The target is thioredoxin-dependent peroxiredoxin from Actinomycetes, possibly one domain of it: MDGQRLEVGDKAPDFCLPDADGNEVCLKDLGRVLIYVYPAAMTPGCTTETCDFNAASEDFDTAGMKIVGLSPDSPEKLAKFRDKYDISFPLLSDPSKETLTAYGAFGEKKNYGKVVQGVIRSTFVVEADGTLSFARYNVRAKGHVNMVAGLLDVDLTEQPGA
The starting design is an antibody Fv, with each chain numbered sequentially from its first residue: VH: EVQLVESGGGLVQPGGSLRLSCAASGLTISHRSMRWVRQAPGKGLEWVSLISRKGRTHYADSVKGRFIISRHNSKNILYLQMNSLRAEDTAVYFCARQGFFNELDVWGQGTAVTVSA VL: DIQLTQSPSFLSASVGDRVTITCRASQGIIRYLAWYQQKPGRAPKLLIYAASRLKSGVPSRFSGSGSGTVFTLTISSLQPEDFATYYCQQLDNTPLTFGQGTKLEIK

This is the structural model for those sequences.
């Protein structure tokens, strides 16, 4: 099943996925939520993106929006990632890639000019009623959190050591 | 192992002051939203105060203007400064950590405060 | 402020019984509700978060349900160690109020 890209206004695909501690986190429990997809924990780009979201997460929460991360990494790898960088929000595990595929965040991408199957760095906002209100595919890790905050009108306060 | 340990409770006269401490190990208090919750003898739980990761504070109306939540980041200690104490402030005071769904997932053992003439 | 009313305030039951405790919020809180267990002289312990999610390490005989304004905690087969007081807490808006508690006594 190749994932089709979601459009604003679509019903976001439902999920229940384990976090780094094995606790179940379901979309329906999150209210308004930003979901960011990253290919692999502990890599430089994914670390930058995750730490930038972590530093901004209180500002997003003040704007009424929770943050969760989504990757194909195992809960055990995500626990190491969370602990090393003291991440305050759930890092959700999708090893089967079913949820990633349903969001259109797993599929064909170019890597050194070759087309491969892989995780597509993406960011989504799902409203409390399950409706997608923001979707960006093929995002760059550097500077992404500031750009998304600007697009979502989230006022970022001074961040500790950016 | 994540642990919170409260201290500083005791007997104090009405109108007096007392500072509670909550020492954390296995977690960094400045990276989590932290809470104080109290329980009067034979009564239920009452939320008292919180401090967010960015240092924003909120208080129950019953303590607003009299209690100050704060933290010392390098010592990893949460504080509750309690001023103008009243008999109704008599309680066991717990510190707690907020989880992602705002639930209180780690609790200290509590420290007892008695306000009496 | 959001008030939480638990029912019943006291409950007496036998080992093996199914026990249900209800928490009603004065306004909608979506699924921002937690349940805690507190034994005498001890700190509260988290059982359920997000109305229905079981905290890791909590026995599966505990379950939570509900959304909006009415929530329940169920113990499917009461055990002697379940003698305790149970609290709900709303987590939607400050002040983050608790229910008044339900004391569960074993017959």
């Amino acid at each position: 099943m190749d994932g089709q890209r979601l459009e604003v206004g679509d019903k976001a695909p439902d999920f229940c996925l384990p976090d780094a501690d094995g606790n179940e986190v379901c979309l329906k429990d999150l209210g308004r939520v930003l979901i960011y997809v990253y290919p692999a924990a502990m890599t430089p780009g994914c670390t930058t993106e995750t730490c930038d979201f972590n530093a901004a997460s209180e500002d997003f929460d003040t704007a009424g929006m929770k943050i969760v991360g989504l990757s194909p990494d195992s809960p055990e790898k995500l626990a190491k990632f969370r602990d090393k960088y003291d991440i305050s929000f759930p890092l959700l595990s999708d090893p089967s890639k079913e949820t990633l595929t349903a969001y259109g965040a797993f599929g064909e991408k170019k890597n050194y000019g070759k087309v491969v199957q892989g995780v597509i760095r993406s960011t989504f906002v799902v409203e409390a009623d399950g409706t997608l209100s923001f979707a960006r595919y093929n995002v760059r890790a550097k500077g992404h959190v500031n750009m998304v905050a600007g697009l979502l009108d989230v006022d970022l306060t001074e961040q500790p050591g950016a | 192992e994540v642990q919170l340990v409260e201290s500083g409770g005791g007997l104090v006269q009405p109108g007096g002051s007392l500072r509670l401490s909550c020492a954390a190990s296995g977690l960094t208090i400045s990276h989590r939203s932290m809470r104080w919750v109290r329980q009067a003898p034979g009564k239920g739980l009452e939320w008292v105060s919180l401090i967010s990761r960015k240092g924003r504070t909120h208080y129950a109306d019953s303590v607003k203007g009299r209690f100050i939540i704060s933290r010392h980041n390098s010592k990893n200690i949460l504080y509750l400064q309690m001023n103008s104490l009243r008999a109704e402030d008599t309680a066991v005071y717990f510190c707690a950590r907020q989880g992602f769904f705002n639930e209180l997932d780690v609790w200290g053992q509590g420290t007892a405060v008695t306000v009496s003439a | 402020d959001i008030q939480l009313t638990q029912s019943p305030s006291f409950l007496s039951a036998s080992v093996g019984d199914r026990v249900t405790i209800t928490c009603r919020a004065s306004q909608g809180i979506i699924r921002y509700l937690a349940w805690y267990q507190q034994k005498p002289g001890r700190a509260p312990k988290l059982l359920i978060y997000a109305a229905s999610r079981l905290k890791s390490g909590v026995p599966s005989r505990f379950s939570g349900s509900g959304s909006g304004t009415v929530f329940t905690l169920t113990i499917s087969s009461l055990q002697p160690e379940d003698f305790a007081t149970y609290y709900c807490q709303q987590l939607d808006n400050t002040p983050l109020t608790f229910g008044q508690g339900t004391k569960l006594e074993i017959k």
Every structure and every effect on binding described here is a plausible guess computed by a structure prediction model; none has been measured.

The first candidate carries heavy-chain F101L, in CDR-H3, and light-chain Y32R, in CDR-L1. The starting design has no pose that can be trusted, so neither old residue can be assigned a contact. Together the replacements are predicted to be strongly advantageous, and both are carried forward. Heavy-chain L101 now packs against target L30, and the light-chain R32 side chain hydrogen-bonds to the backbone of that same residue. A nonpolar side chain meeting a nonpolar leucine probably contributes, though the pair cannot be split.

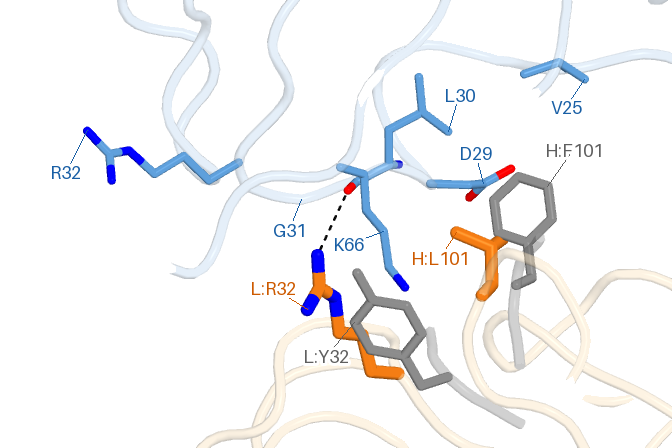
Light-chain Y32R and heavy-chain F101L near target L30 and K66, with old side chains in gray, new ones in orange and target residues in blue. These views use one predicted model apiece and draw its polar contacts as dashes; the description keeps to bonds found in a majority of the models.

Next come heavy-chain S33Y, in CDR-H1, and S52T, in CDR-H2. In the running best, S33 has no lasting contact with the target, while S52 hydrogen-bonds to target E58. This candidate is expected to help, and it becomes the running best. Y33 gains a hydrogen bond to target D61; T52 keeps the bond to E58 and also packs against it. Heavy-chain R53, itself unchanged, picks up a hydrogen bond to S88. Both new side chains are larger than serine and still polar, which likely suits this acidic patch.

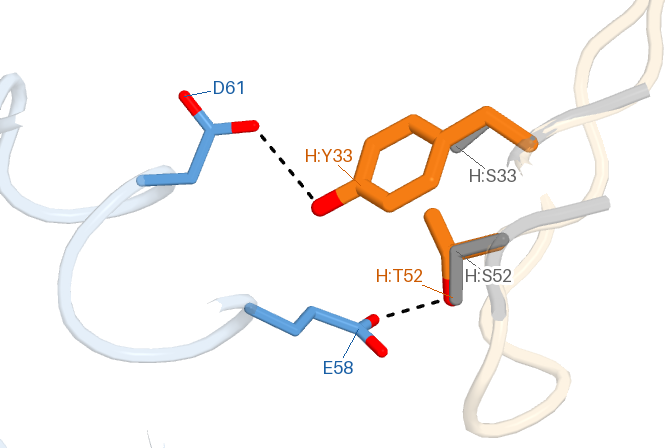
Heavy-chain S52T and S33Y beside target E58 and D61.

The light chain then takes I30Y, in CDR-L1, and S52G, in CDR-L2. I30 packs on target A128, and S52 makes only faint contact with K28 and D29. The pair is predicted to be tolerated, with no real gain, so neither replacement is kept. Y30 still packs on A128 and G52 touches nothing steadily. Light-chain R53 gains a hydrogen bond to the backbone of E24, but R32 loses its bond to the backbone of L30 and its packing on K66. These gains and losses may roughly cancel.

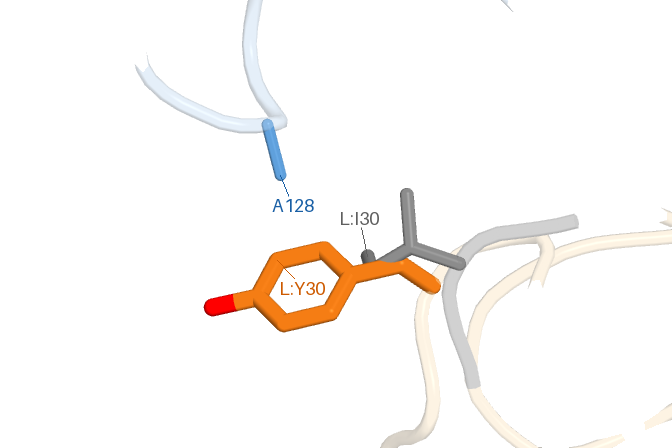
Light-chain I30Y at target A128.

Heavy-chain Y33D and F100I form the next candidate. Y33 hydrogen-bonds to target D61. F100, in CDR-H3, packs among K66, V68, F89 and P90, and its backbone hydrogen-bonds to K66. The pair is predicted to be severely damaging and is dropped. D33 sits close to E58 and D61, acid against acid, and repulsion there is a likely part of the cost. I100 keeps the backbone bond but no longer packs on V68. The whole pose also shifts, so the two effects cannot be separated.

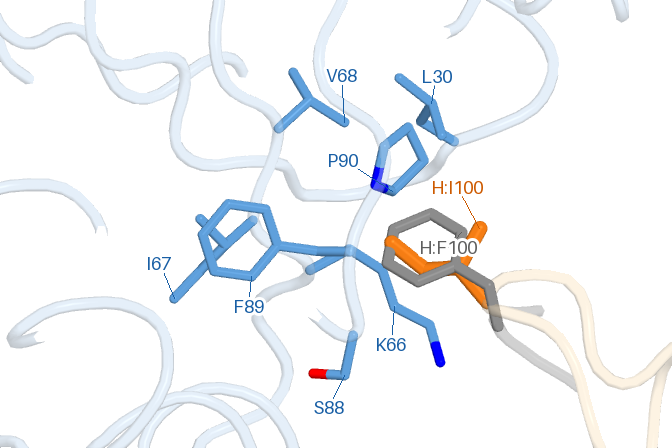
Heavy-chain F100I among target K66, V68, F89 and P90.

Two acids in CDR-H2 follow: heavy-chain T52D and R53E. T52 hydrogen-bonds to target E58 and packs on it; R53 hydrogen-bonds to S57 and S88 and packs on S88. This candidate is expected to hurt badly, and the running best stands. The model no longer gives a trustworthy pose, so there are no new contacts to read. The likely reason is charge: both replacements add negative charge to a loop that faces target acids.

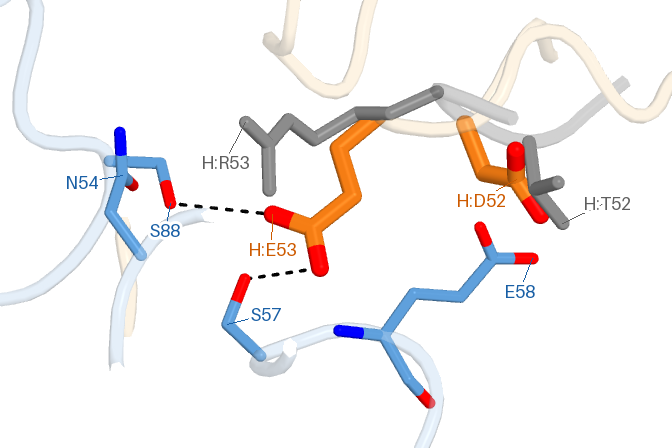
Heavy-chain R53E and T52D near target S57, E58 and S88.

Heavy-chain K54N is tried with F100Y. K54, in CDR-H2, forms salt bridges with target D59 and E158, its side chain hydrogen-bonds to the backbone of A55, and it packs on E58, to which its backbone also bonds. F100 has the contacts already described. The prediction is heavy damage, and neither replacement is carried forward. N54 keeps its contacts with E58 and hydrogen-bonds to D59, but an uncharged asparagine cannot form the salt bridges, a probable loss. Y100 keeps most of the packing, trading V68 for I67, and adds a hydrogen bond to the backbone of I67.

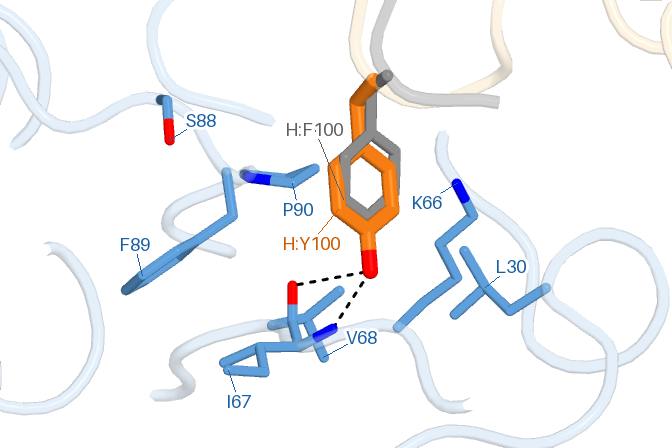
Heavy-chain F100Y among target K66, I67, F89 and P90.

F100Y appears again, now with heavy-chain N102I, also in CDR-H3. N102 hydrogen-bonds to target K66, and F100 is as before. This pair too is predicted to be severely damaging, and the running best is unchanged. Y100 packs on L30, K66, F89 and P90 and bonds to the backbone of I67, while I102 has no steady contact. Isoleucine's side chain cannot hydrogen-bond, which plausibly explains part of the loss. The contacts of Y100 itself do not show why it should cost anything.

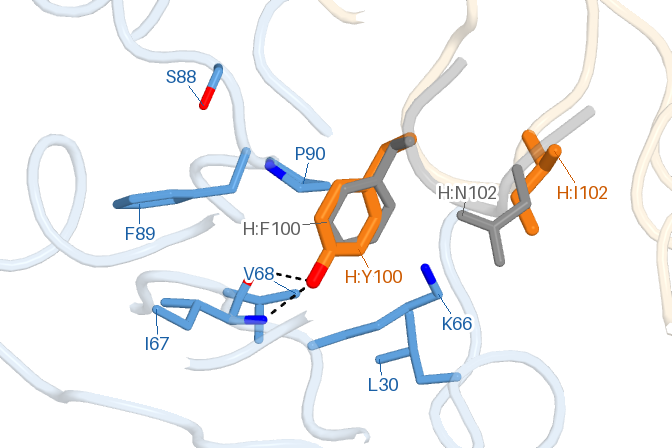
Heavy-chain F100Y and N102I near target K66, I67, F89 and P90.

Heavy-chain K54Y comes with light-chain R31K. K54 holds its salt bridges to target D59 and E158, and light-chain R31, in CDR-L1, holds one to D29. The candidate is expected to hurt, and both replacements are set aside. Y54 packs broadly, on A55, E58, Q159 and P160, but has no charge with which to answer the acids. K31 loses the bridge to D29 and lies close to K28, positive near positive. Lost charge pairing is the likely theme, though the share of each replacement is unknown.

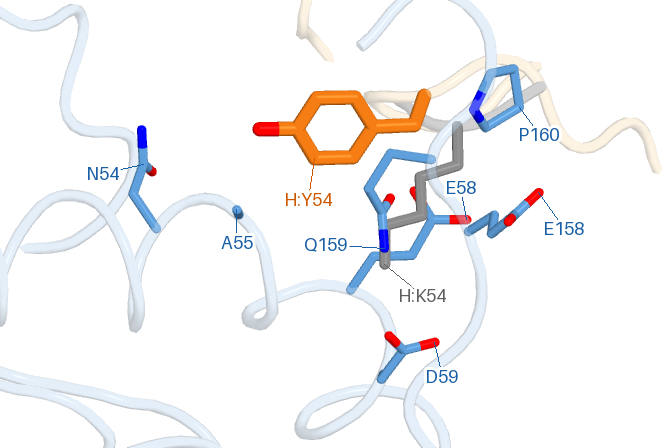
Heavy-chain K54Y near target A55, E58, D59 and P160.

Two light-chain replacements follow, R32F and R53K. R32 hydrogen-bonds to the backbone of target L30 and packs on K66, despite the like charge there; R53, in CDR-L2, forms salt bridges with E24 and D29 and packs on D29. Together they are predicted to be damaging, so both arginines stay. F32 packs on G31 instead, and K53 keeps both salt bridges but not the packing on D29. The lost contacts may matter, but the pair does not show which.

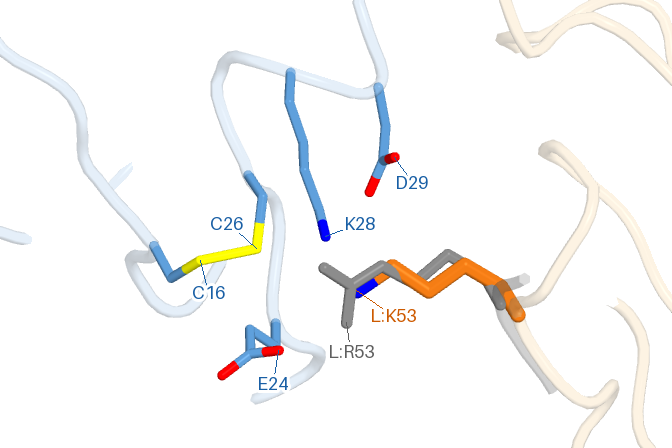
Light-chain R53K near target E24 and D29.

Heavy-chain T52K and F100E are next, replacing the threonine at target E58 and the phenylalanine among K66, V68, F89 and P90. This candidate is expected to hurt badly and is not kept. No dependable pose remains. Glutamate puts a charge where an aromatic ring had met largely nonpolar residues, a likely problem, while the lysine's opposite charge to E58 is evidently not enough to rescue the pair.

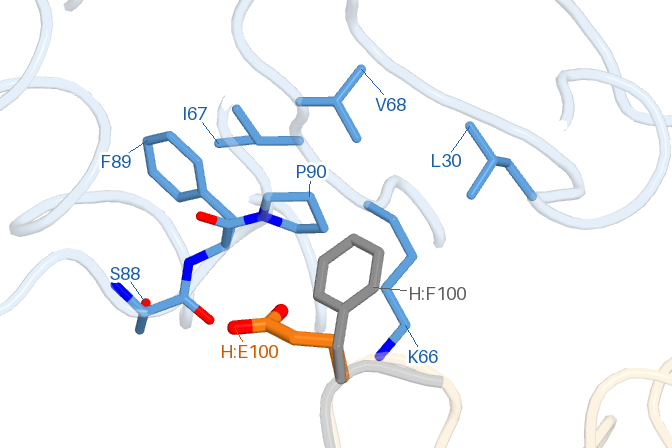
Heavy-chain F100E, laid onto the earlier design's pose, among target K66, V68, F89 and P90.

The following candidate changes CDR-L3, with light-chain L91G and N93G. Neither L91 nor N93 has a steady contact with the target. The pair is predicted to be advantageous, and both glycines enter the running best. They do not touch the target steadily either, so the contacts do not explain the gain.

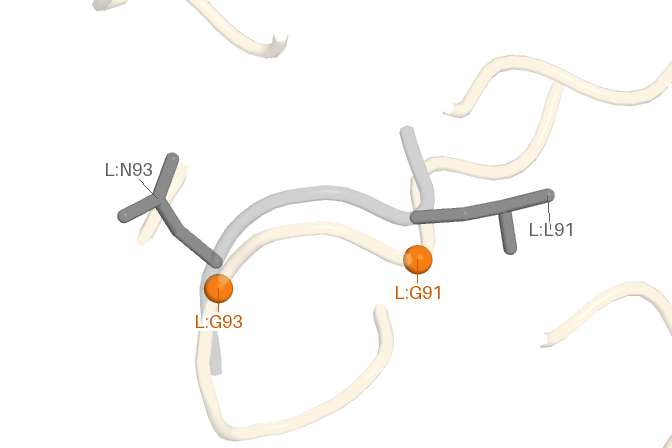
Light-chain L91G and N93G, with no target residue close enough to be drawn.

Heavy-chain H31K, in CDR-H1, is paired with light-chain R32F. H31 hydrogen-bonds to target D86 and packs on it; R32 again reaches the backbone of L30 and packs on K66. The change is predicted to be tolerated, with no clear gain, so the running best stays. K31 forms a salt bridge with D86, as opposite charges allow, and F32 packs on G31. Heavy-chain L101, however, loses its packing on L30, which may offset the new bridge.

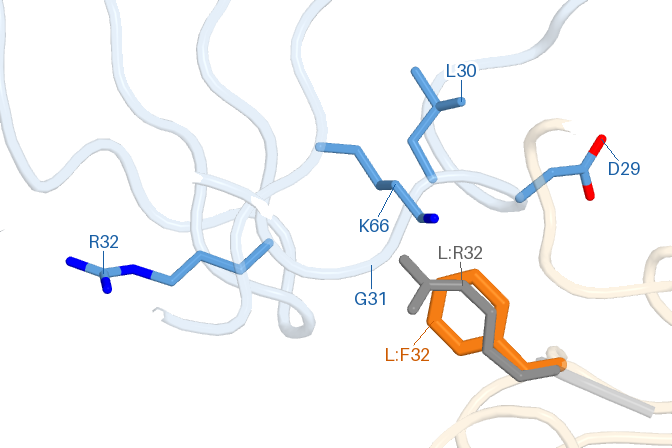
Light-chain R32F near target L30, G31 and K66.

Heavy-chain T52R and R53Y return to CDR-H2. T52 bonds to and packs on target E58; R53 hydrogen-bonds to the N54 side chain and backbone and to S57, and packs on S88. This pair is expected to hurt and is not carried forward. R52 gains a salt bridge with D61 and still packs on E58. Y53 keeps the bonds to S57 and the N54 backbone but loses the N54 side chain and S88. Losing arginine's charge and contacts may outweigh the new bridge.

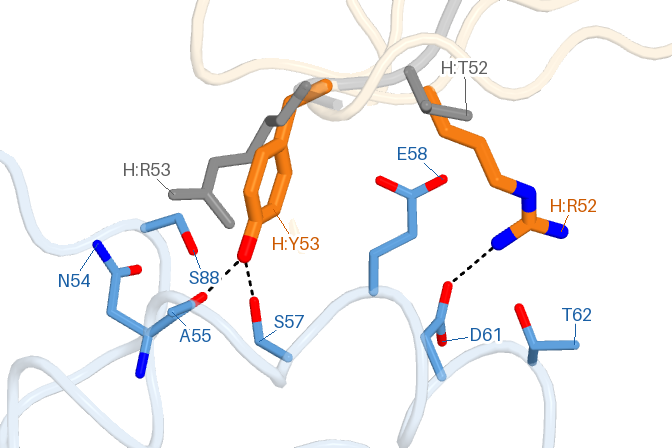
Heavy-chain R53Y and T52R near target N54, S57, E58, D61 and S88.

The last candidate joins heavy-chain R32N, in CDR-H1, to light-chain R32F. Heavy-chain R32 forms a salt bridge with target D86; light-chain R32 has its usual contacts with L30 and K66. The pair is predicted to be tolerated, about level with the running best, which is kept. N32 has no steady contact, and F32 packs on G31 and K66. The D86 bridge therefore seems dispensable here, perhaps because H31 also reaches D86.

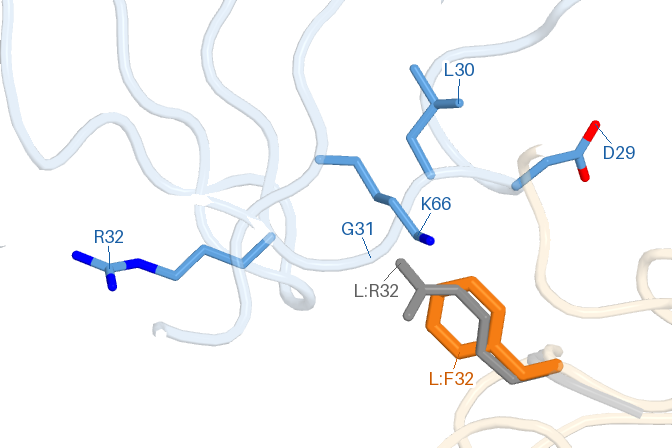
Light-chain R32F near target G31 and K66.

The overall best is thus the design with heavy-chain S33Y, S52T and F101L and light-chain Y32R, L91G and N93G, predicted to be far better than the start: VH: EVQLVESGGGLVQPGGSLRLSCAASGLTISHRYMRWVRQAPGKGLEWVSLITRKGRTHYADSVKGRFIISRHNSKNILYLQMNSLRAEDTAVYFCARQGFLNELDVWGQGTAVTVSA VL: DIQLTQSPSFLSASVGDRVTITCRASQGIIRRLAWYQQKPGRAPKLLIYAASRLKSGVPSRFSGSGSGTVFTLTISSLQPEDFATYYCQQGDGTPLTFGQGTKLEIK

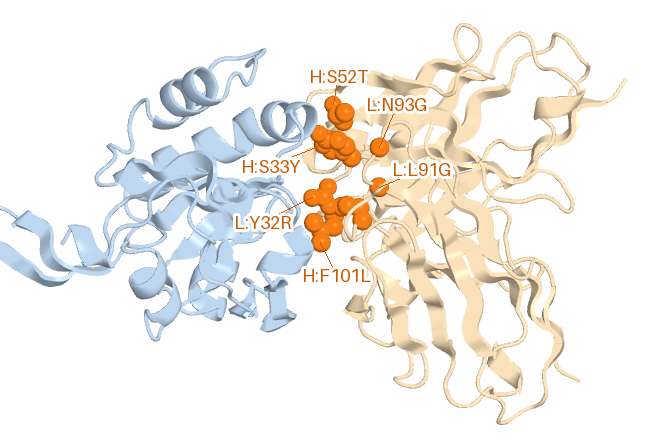
The whole final complex, with the target pale blue, the binder pale orange and the side chains that differ from the start as orange spheres.

What the predictions favor is a positive, polar heavy-chain surface against the target's acidic patch, joined to an aromatic anchor. In CDR-H2, K54 and R56 pair with E58 and D59, and R53 reaches N54, S57 and S88; keep these side chains long and positive. Position 52 favors a small polar threonine: aspartate, lysine and arginine all appear in losing pairs, though never alone. At position 33, tyrosine is favored and aspartate is best avoided beside E58 and D61.

In CDR-H3, keep F100 against K66, V68, F89 and P90. Isoleucine, tyrosine and glutamate all sit in badly losing candidates, yet each has a partner, so the case is strong but not isolated. Leucine at 101 suits L30, and N102 offers K66 a hydrogen bond.

On the light chain, R31 and R53 answer D29 and E24, and the evidence leans toward keeping arginine at both. Position 32 is more forgiving: phenylalanine is tolerated in two pairs and falls in a losing one only beside R53K. Around D86, lysine at heavy-chain 31 and asparagine at 32 also look acceptable. Above all, avoid placing acids against E58 and D61, and do not assume that an added salt bridge will pay for contacts lost elsewhere.